Scientist: The surface this binder covers is a largely hydrophobic helical face of maize TPR repeat-containing thioredoxin TTL1, plus a neighbouring patch of basic and polar residues.

The target sequence is: MALGRFDHAVSSIDKARIIDPGNTEVITMHNKVKSVARARSLGNELFNSGKFSEACVAYGEGLKQHPVNKVLYCNRAACRFKLEQWEKSIEDCNEALKIQPNYTKALLRRAASYGKVAYFVLQPFLFFNPFFLI

The starting 66-residue minibinder is: RRLRRRRRAFLRRFRRLIRLYRRVRRRLPPEQRERVRRVFRLIMRFFFDDFRAALRGDDDDDDDEP

The two are predicted to dock like this:
Amino acid sequence: MALGRFDHAVSSIDKARIIDPGNTEVITMHNKVKSVARARSLGNELFNSGKFSEACVAYGEGLKQHPVNKVLYCNRAACRFKLEQWEKSIEDCNEALKIQPNYTKALLRRAASYGKVAYFVLQPFLFFNPFFLI
Amino acid sequence: RRLRRRRRAFLRRFRRLIRLYRRVRRRLPPEQRERVRRVFRLIMRFFFDDFRAALRGDDDDDDDEP
């Protein structure tokens, strides 16, 4: 169903080009929509295959072209969480929350990352000389 | 429904972290004990603030995103 709405949006943009062929803003919006959709689709496929580093790169490519996209940030945060890059995951959640402060998925993901940070701050004190953060 | 399951998972993680902190506190040298306590409490505050904010959220489900 989402693909049908995407195809409809693409068709509507193409019709606008025929009526006003010099409208660069319509052409730019069409390219932006396709770029975001490709980045999400490729990243999701890679993520579901367990290729988290590659998924992270794919979502990052989408963000280069559309830097105000909460979903791409939140998805990259999921990759970084799986890669045990807790701080980078939090940074991407922060970016998603700047776009939408009540974005529940990003809040839960950031909370999960804070839990991991707490765990790894404490664990070394059980086995080695304490690792101290601030 | 999904939020209820996520709530239970976060509460389990919280209890694990508290148990871990209690074990660590018993093994800390005195000069480290206050620093570790402050850092742990700060991180746990952020953890709970985000979790509480997420519980107040309305619709939380984006289609099949990770």

How do they fit together?

Colleague: All the structures and outcomes here are computed predictions, untested by experiment. Two binder helices lie along the target from Leu107 to Leu126, while the binder's acidic tail reaches target Arg40, Asn44 and Asn75. Each variant mutates the best design so far and is compared with it.

Scientist: Might p.Val24Ile be expected to bind more poorly?

Colleague: Yes, far poorer binding is expected. Val24, in the binder's first helix, nestles against target Leu122, Phe125 and Leu126. With isoleucine, the binder cannot be reliably placed, perhaps because the extra carbon crowds this spot.

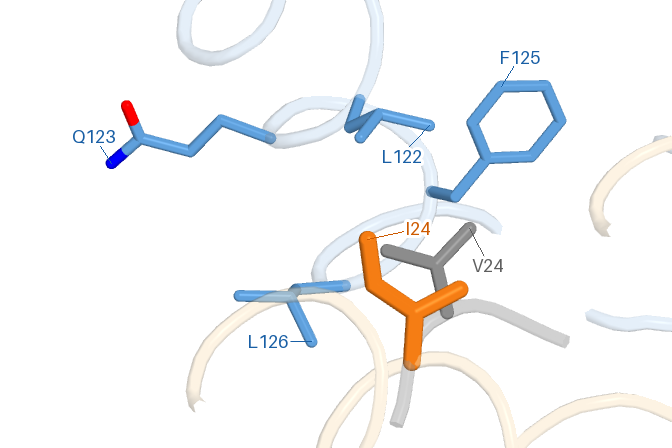
The p.Val24Ile site, with the old side chain gray, the new one orange, and target Leu122, Phe125 and Leu126 blue. These views use one predicted model apiece and draw its polar contacts as dashes; a bond that most other predictions lack is treated as absent in the text.

Scientist: Is p.Arg35Phe/p.Phe40Leu/p.Asp64Asn likely to strengthen binding?

Colleague: No, it is predicted to weaken it greatly. In the binder's second helix, position 35 still has no stable partner, and Leu40 keeps target Leu122 while adding Ala118. Tail position 64 stays marginal. Contacts with target Leu108, Gly115 and Leu126 are lost elsewhere, but no single mutation can be blamed.

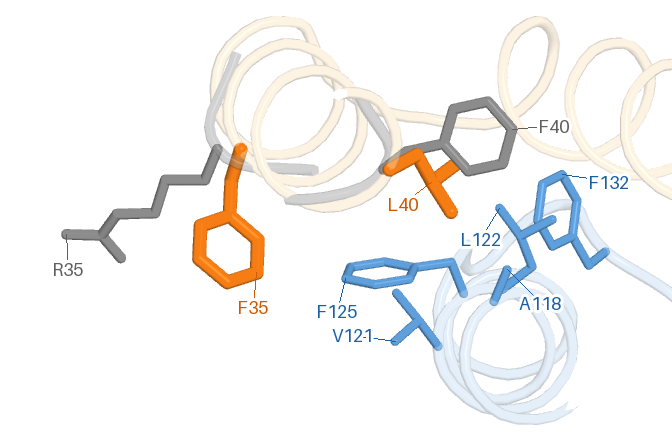
The p.Arg35Phe/p.Phe40Leu sites with target Ala118, Leu122 and Phe125.

Scientist: Would p.Phe10Ile/p.Ile43Val/p.Ala54Tyr strengthen the grip?

Colleague: No, the modelled grip is far weaker, with no dependable binding arrangement. Binder Phe10 starts without a stable contact, whereas Ile43 meets target Tyr114 and Ala118, and Ala54 meets target Leu107 and Leu108. Shrinking one contact residue while enlarging another may spoil the fit.

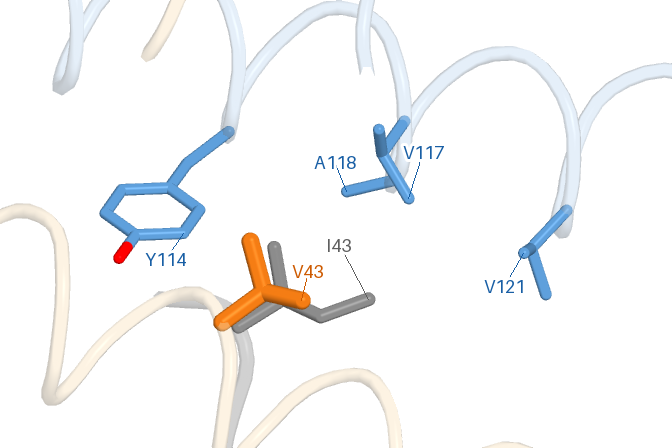
The p.Ile43Val site with target Tyr114, Val117 and Ala118.

Scientist: Does p.Asp60Tyr hurt binding?

Colleague: No, predicted binding is essentially unchanged. The tail aspartate only grazes target Lys105 and tyrosine finds no lasting partner, so little seems at stake.

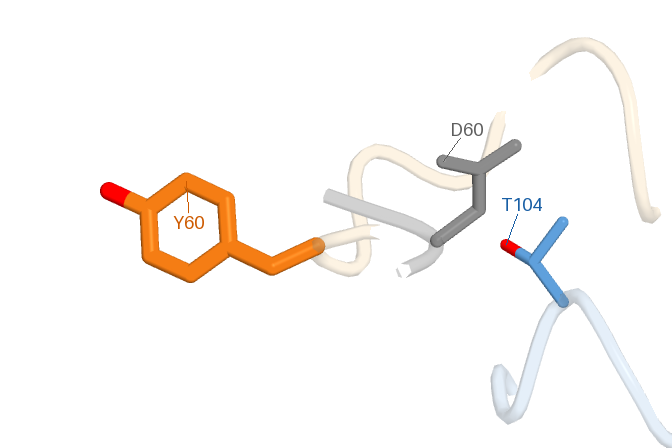
The p.Asp60Tyr site with target Thr104.

Scientist: Would p.Phe40Tyr/p.Asp58Asn/p.Glu65Phe be worth keeping?

Colleague: No, predicted binding declines. Binder Tyr40 retains target Leu122, and Asn58 gains hydrogen bonds through its backbone. Binder Phe65 rests on target Phe47 and Asn48, giving up glutamate's salt bridge to Arg40 and hydrogen bond to Asn75. Those polar losses may outweigh the gains.

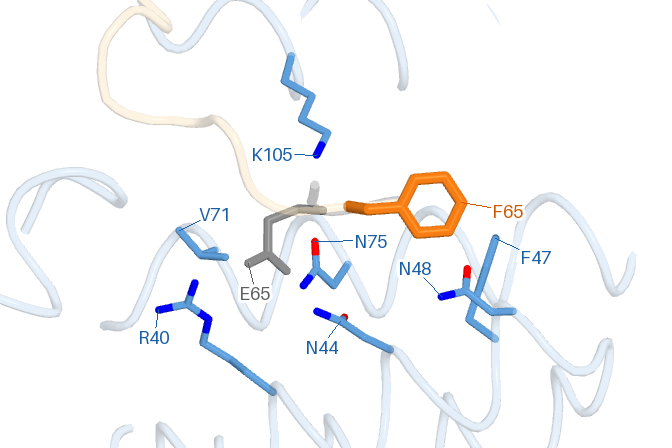
The p.Glu65Phe site with target Arg40, Asn44, Phe47 and Asn75.

Scientist: Does p.Arg6Ile/p.Phe46Trp/p.Ala53Ile undermine what the design does well?

Colleague: Yes, it undermines predicted binding. Binder Ile6 and Ile53 add target Thr104 and Asn102 respectively, and Trp46 stays on target Tyr114. However, the first helix loses contacts with target Ala118, Tyr119 and Leu122, possibly a poor trade.

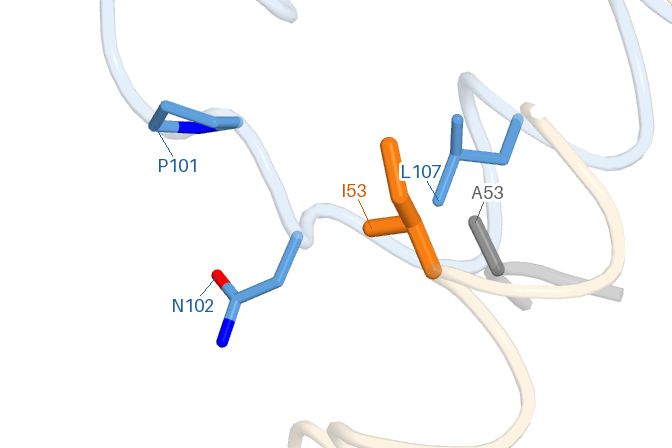
The p.Ala53Ile site with target Asn102 and Leu107.

Scientist: Might p.Phe46Val bind more poorly?

Colleague: Yes, much poorer binding is expected. The binder's phenylalanine lies against target Tyr114, and with valine no convincing complex emerges. Losing the ring could matter, as could putting a beta-branched residue in a helix.

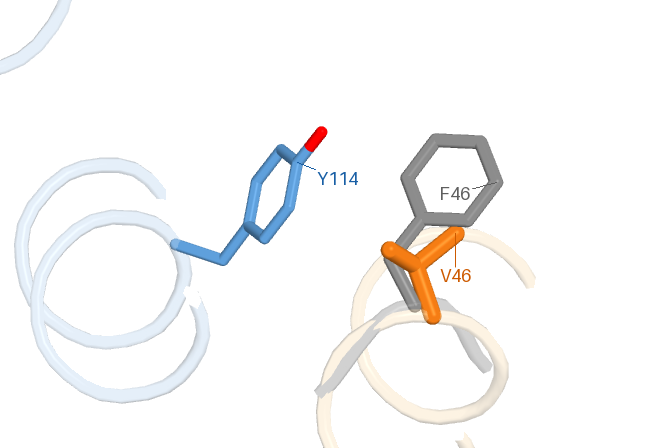
The p.Phe46Val site with target Tyr114.

Scientist: Is p.Phe46Ala/p.Phe51Leu/p.Glu65Asp likely to strengthen binding?

Colleague: Yes, stronger binding is predicted, and this replaces the start as the best design so far. Binder Ala46 still touches target Tyr114, Leu51 eases off target Leu108, and Asp65 preserves the links to target Arg40, Asn44 and Asn75. The second helix gains contacts with target Val121 and Phe125. Credit cannot be divided, but the ring at 46 looks dispensable, suggesting that valine's problem is its branching.

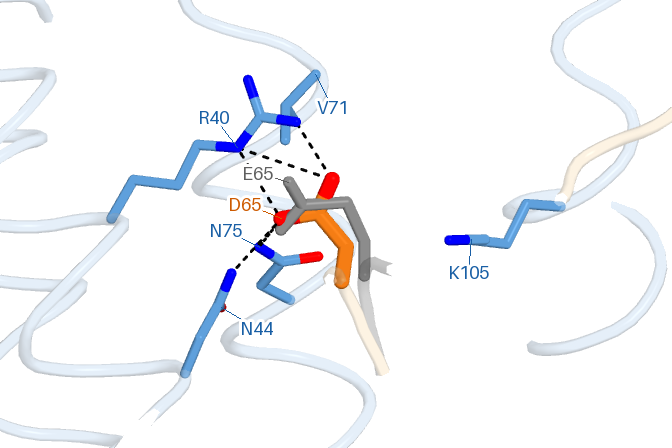
The p.Glu65Asp site with target Arg40, Asn44 and Asn75.

Scientist: Would p.Leu28Met/p.Val36Ala/p.Asp50Tyr tighten the grip?

Colleague: No, modelled binding stays roughly level. Binder Met28 adds target Leu122, while Ala36 lets go of target Phe125. Binder Tyr50 forfeits a salt bridge to target Arg110 but lies across Thr104, Leu107 and Leu108. Gains and losses may cancel.

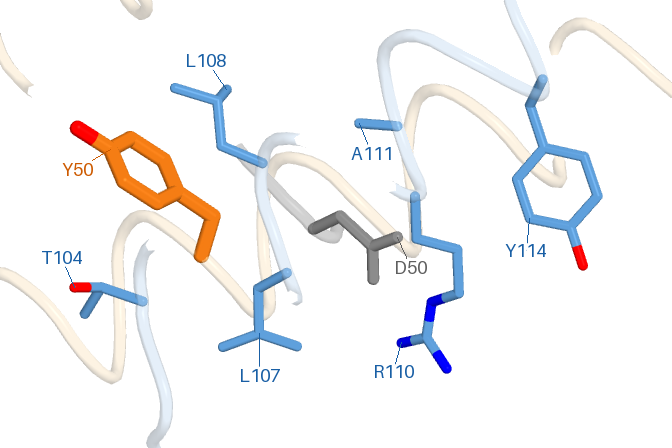
The p.Asp50Tyr site with target Leu107, Leu108 and Arg110.

Scientist: Does p.Leu28Tyr hurt binding?

Colleague: Yes, it is predicted to. This residue between the binder's helices still meets target Phe125, but binder Val24 loses target Leu122 and Gln32 loses target Phe125. The larger ring may displace its neighbours.

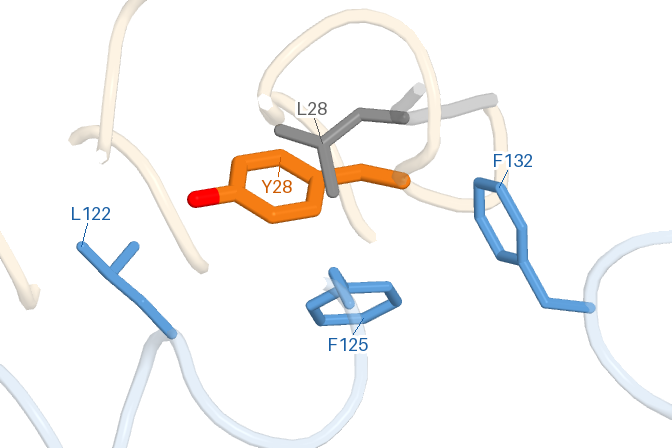
The p.Leu28Tyr site with target Leu122 and Phe125.

Scientist: If p.Asp50Ser were adopted, would it be worth keeping?

Colleague: No, computed binding declines and the binder shifts. Serine touches target Leu107 and Leu108 but loses Ala111, Tyr114 and the Arg110 salt bridge. Unlike tyrosine, it may be too small to compensate through packing.

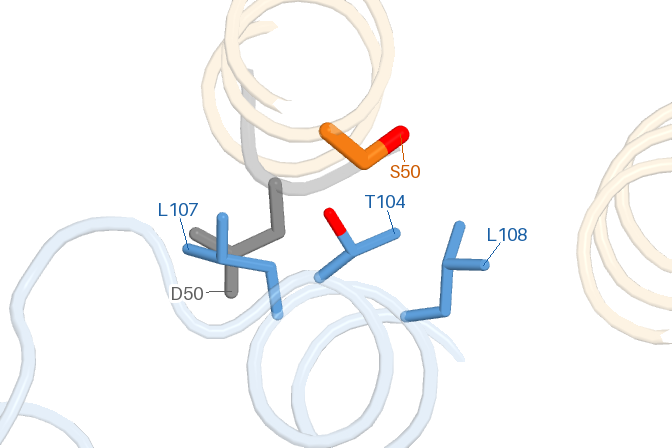
The p.Asp50Ser site with target Thr104, Leu107 and Leu108, the old binder overlaid on the new pose.

Scientist: Does p.Phe10Leu undermine the best design so far?

Colleague: No, it builds on it with a large predicted gain and is carried forward. In the current design, binder Phe10 contacts target Leu108, Ala111 and Ala112. Leucine keeps Leu108 and Ala112, while binder Leu3 gains target Lys105 and Leu108. A smaller hydrophobic side chain may let the first helix settle better.

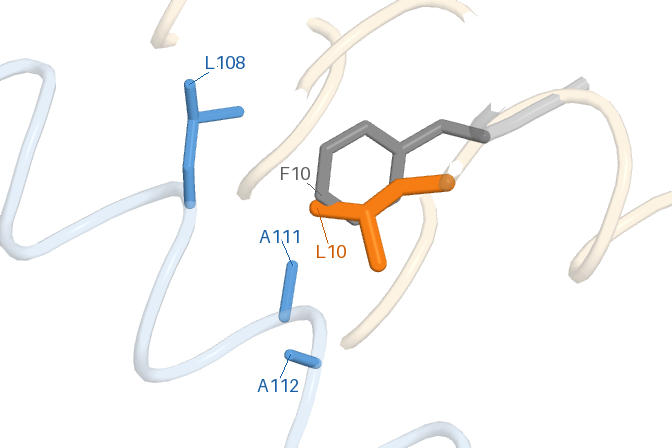
The p.Phe10Leu site with target Leu108, Ala111 and Ala112.

Scientist: Might p.Asp50Tyr/p.Asp58Met/p.Pro66Gln bind more poorly?

Colleague: Yes, far poorer binding is expected. Binder Asp58 by now pairs with target Lys70 and hydrogen-bonds to Gln100, Asn102 and Thr104, and methionine loses most of that. Binder Gln66 loses target Ala78, and Tyr50 loses target Arg110, which binder Asp49 picks up. Since Tyr50 is tolerated in another combination, the tail mutations seem likelier causes.

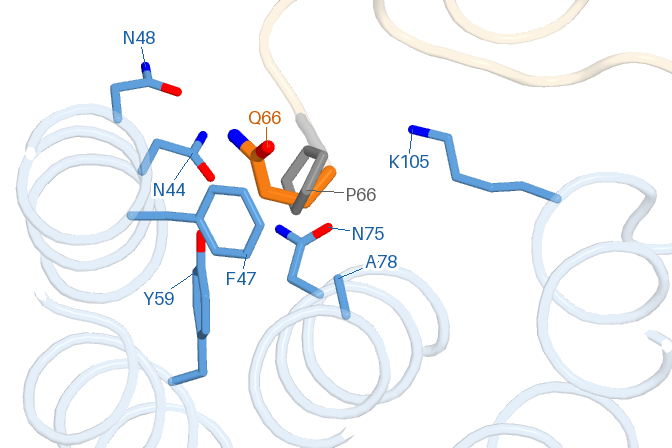
The p.Pro66Gln site with target Phe47, Asn75 and Ala78.

Scientist: Is p.Phe40His likely to strengthen binding?

Colleague: No, the prediction is neutral. Histidine loses target Ala118 but keeps a ring against Leu122, which may suffice.

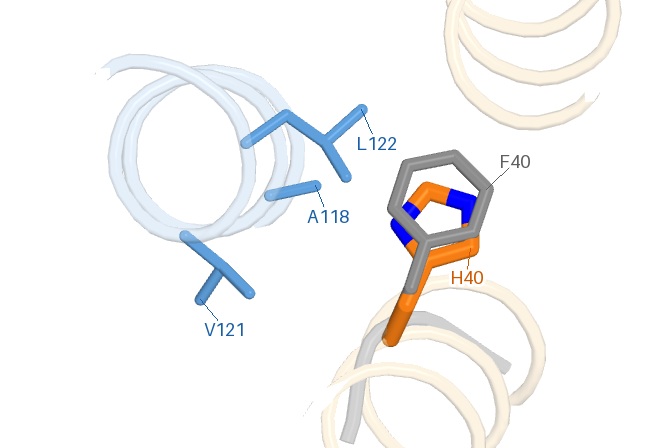
The p.Phe40His site with target Ala118, Val121 and Leu122.

Scientist: Would p.Arg7Lys strengthen the grip?

Colleague: No, predicted binding stays about where it is. Both long, positive side chains lean on target Leu108. Binder Asp58 loses some hydrogen bonds without evident cost.

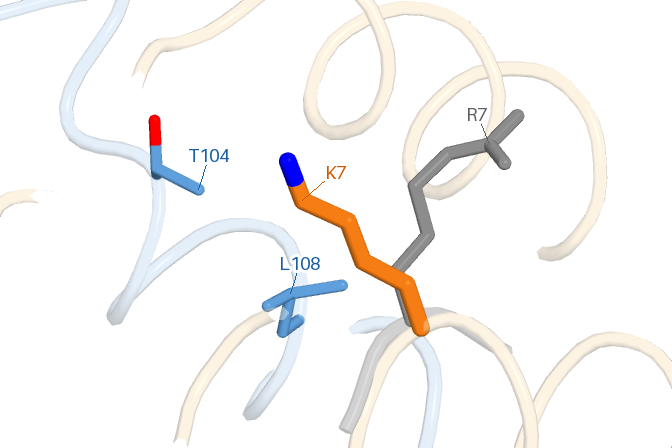
The p.Arg7Lys site with target Thr104 and Leu108.

Scientist: Does p.Arg7Ile/p.Ala46Pro/p.Asp50Ser hurt binding?

Colleague: Yes, modelled binding suffers. Binder Ile7 only brushes target Leu108, and Ser50 replaces the salt bridge to target Arg110 with a hydrogen bond. Binder Pro46 still meets target Tyr114 but may strain its own helix. Any of these could contribute.

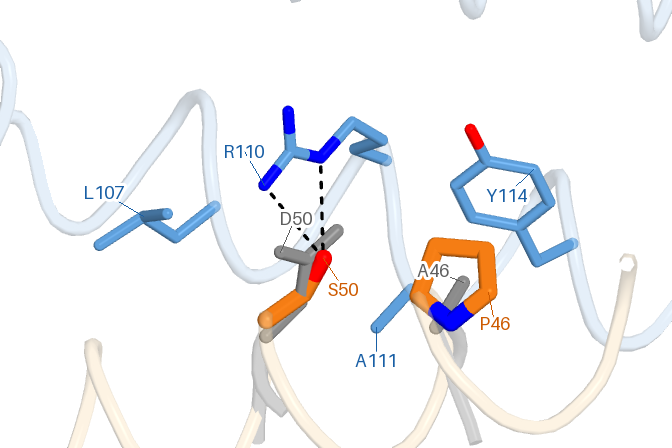
The p.Ala46Pro/p.Asp50Ser sites with target Arg110, Ala111 and Tyr114.

Scientist: Would p.Ala53Gly be worth adopting?

Colleague: Not especially; predicted binding barely changes. Removing this second-helix methyl group loosens contact with target Leu107, suggesting that it contributes little.

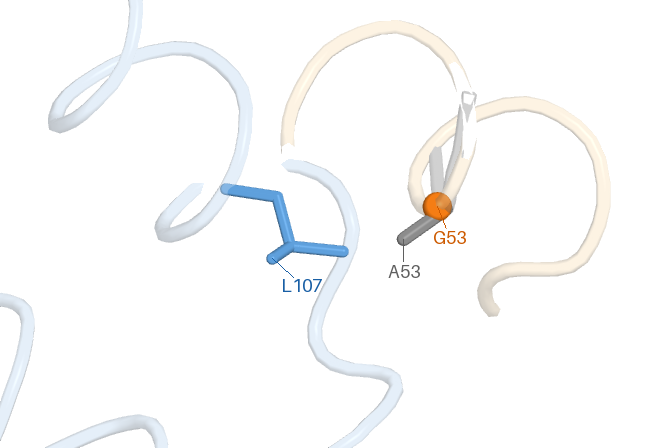
The p.Ala53Gly site with target Leu107.

Scientist: Does p.Arg6Glu/p.Arg13Leu/p.Leu51Phe undermine the best design so far?

Colleague: Yes, predicted binding weakens. Binder Arg6 sits near target Lys105 and Arg109, and Arg13 near target Lys116, so replacing them should ease repulsion. Yet binder Glu6 forms no salt bridge, Leu13 moves to target Gly115, and Phe51 only skims target Ala111, where leucine makes firm contact. The contacts don't single out a cause.

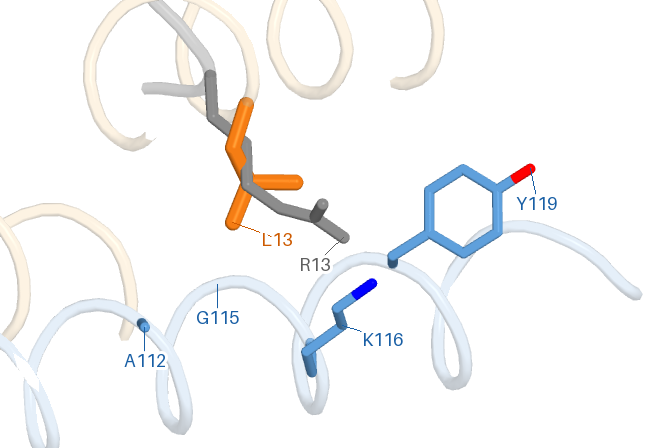
The p.Arg13Leu site with target Gly115 and Lys116.

Scientist: Might p.Val39Phe bind more poorly?

Colleague: No, similar binding is expected. This second-helix residue keeps target Val121 and adds Val117, but the extra contact brings no clear benefit.

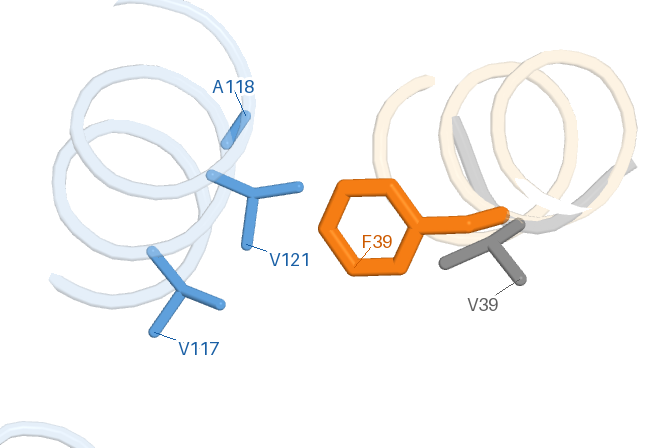
The p.Val39Phe site with target Val117 and Val121.

Scientist: Which design comes out best overall?

Colleague: The one carrying p.Phe10Leu/p.Phe46Ala/p.Phe51Leu/p.Glu65Asp. It is predicted to bind far better than the start, with a confidently modelled interface.

Its sequence is: RRLRRRRRALLRRFRRLIRLYRRVRRRLPPEQRERVRRVFRLIMRAFFDDLRAALRGDDDDDDDDP

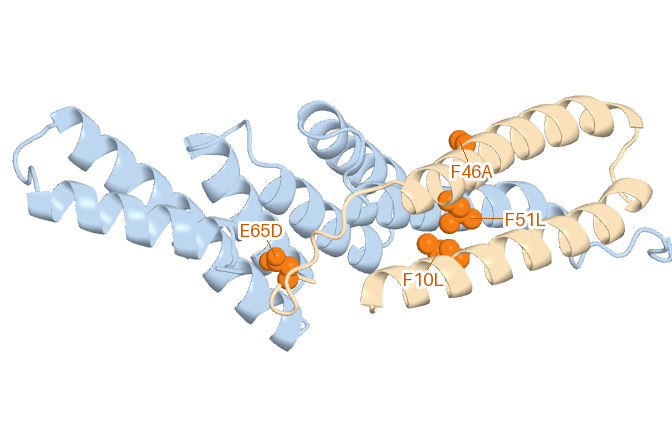
The whole final complex, with the target pale blue, the binder pale orange and the mutated side chains as orange spheres.

Scientist: So what does this target want from a binder?

Colleague: The predictions favor well-fitted hydrophobic side chains along the target helix. Leucine at binder position 10, against target Leu108 and Ala112, is the clearest gain. Binder Leu17, Leu20, Ile43 and Phe47 cover much of the remaining face, though none is varied alone, and Leu28 and Val36 meet target Phe125. Binder Ala46, Leu51 and Asp65 are favored as a set.

They also favor acidic residues facing the target's positive charges: binder Asp50 with target Arg110, Asp58 with target Lys70, and Asp65 with target Arg40. Binder Pro66 ends the tail against target Phe47, Asn75 and Ala78.

On the binder, they argue against isoleucine at 24, valine at 46, tyrosine at 28 and serine at 50 and, less directly, against hydrophobic replacements at 58 and 65. Positions 7, 39, 40, 53 and 60 each tolerate a single substitution without gain, so an added contact alone is no reason to expect tighter binding.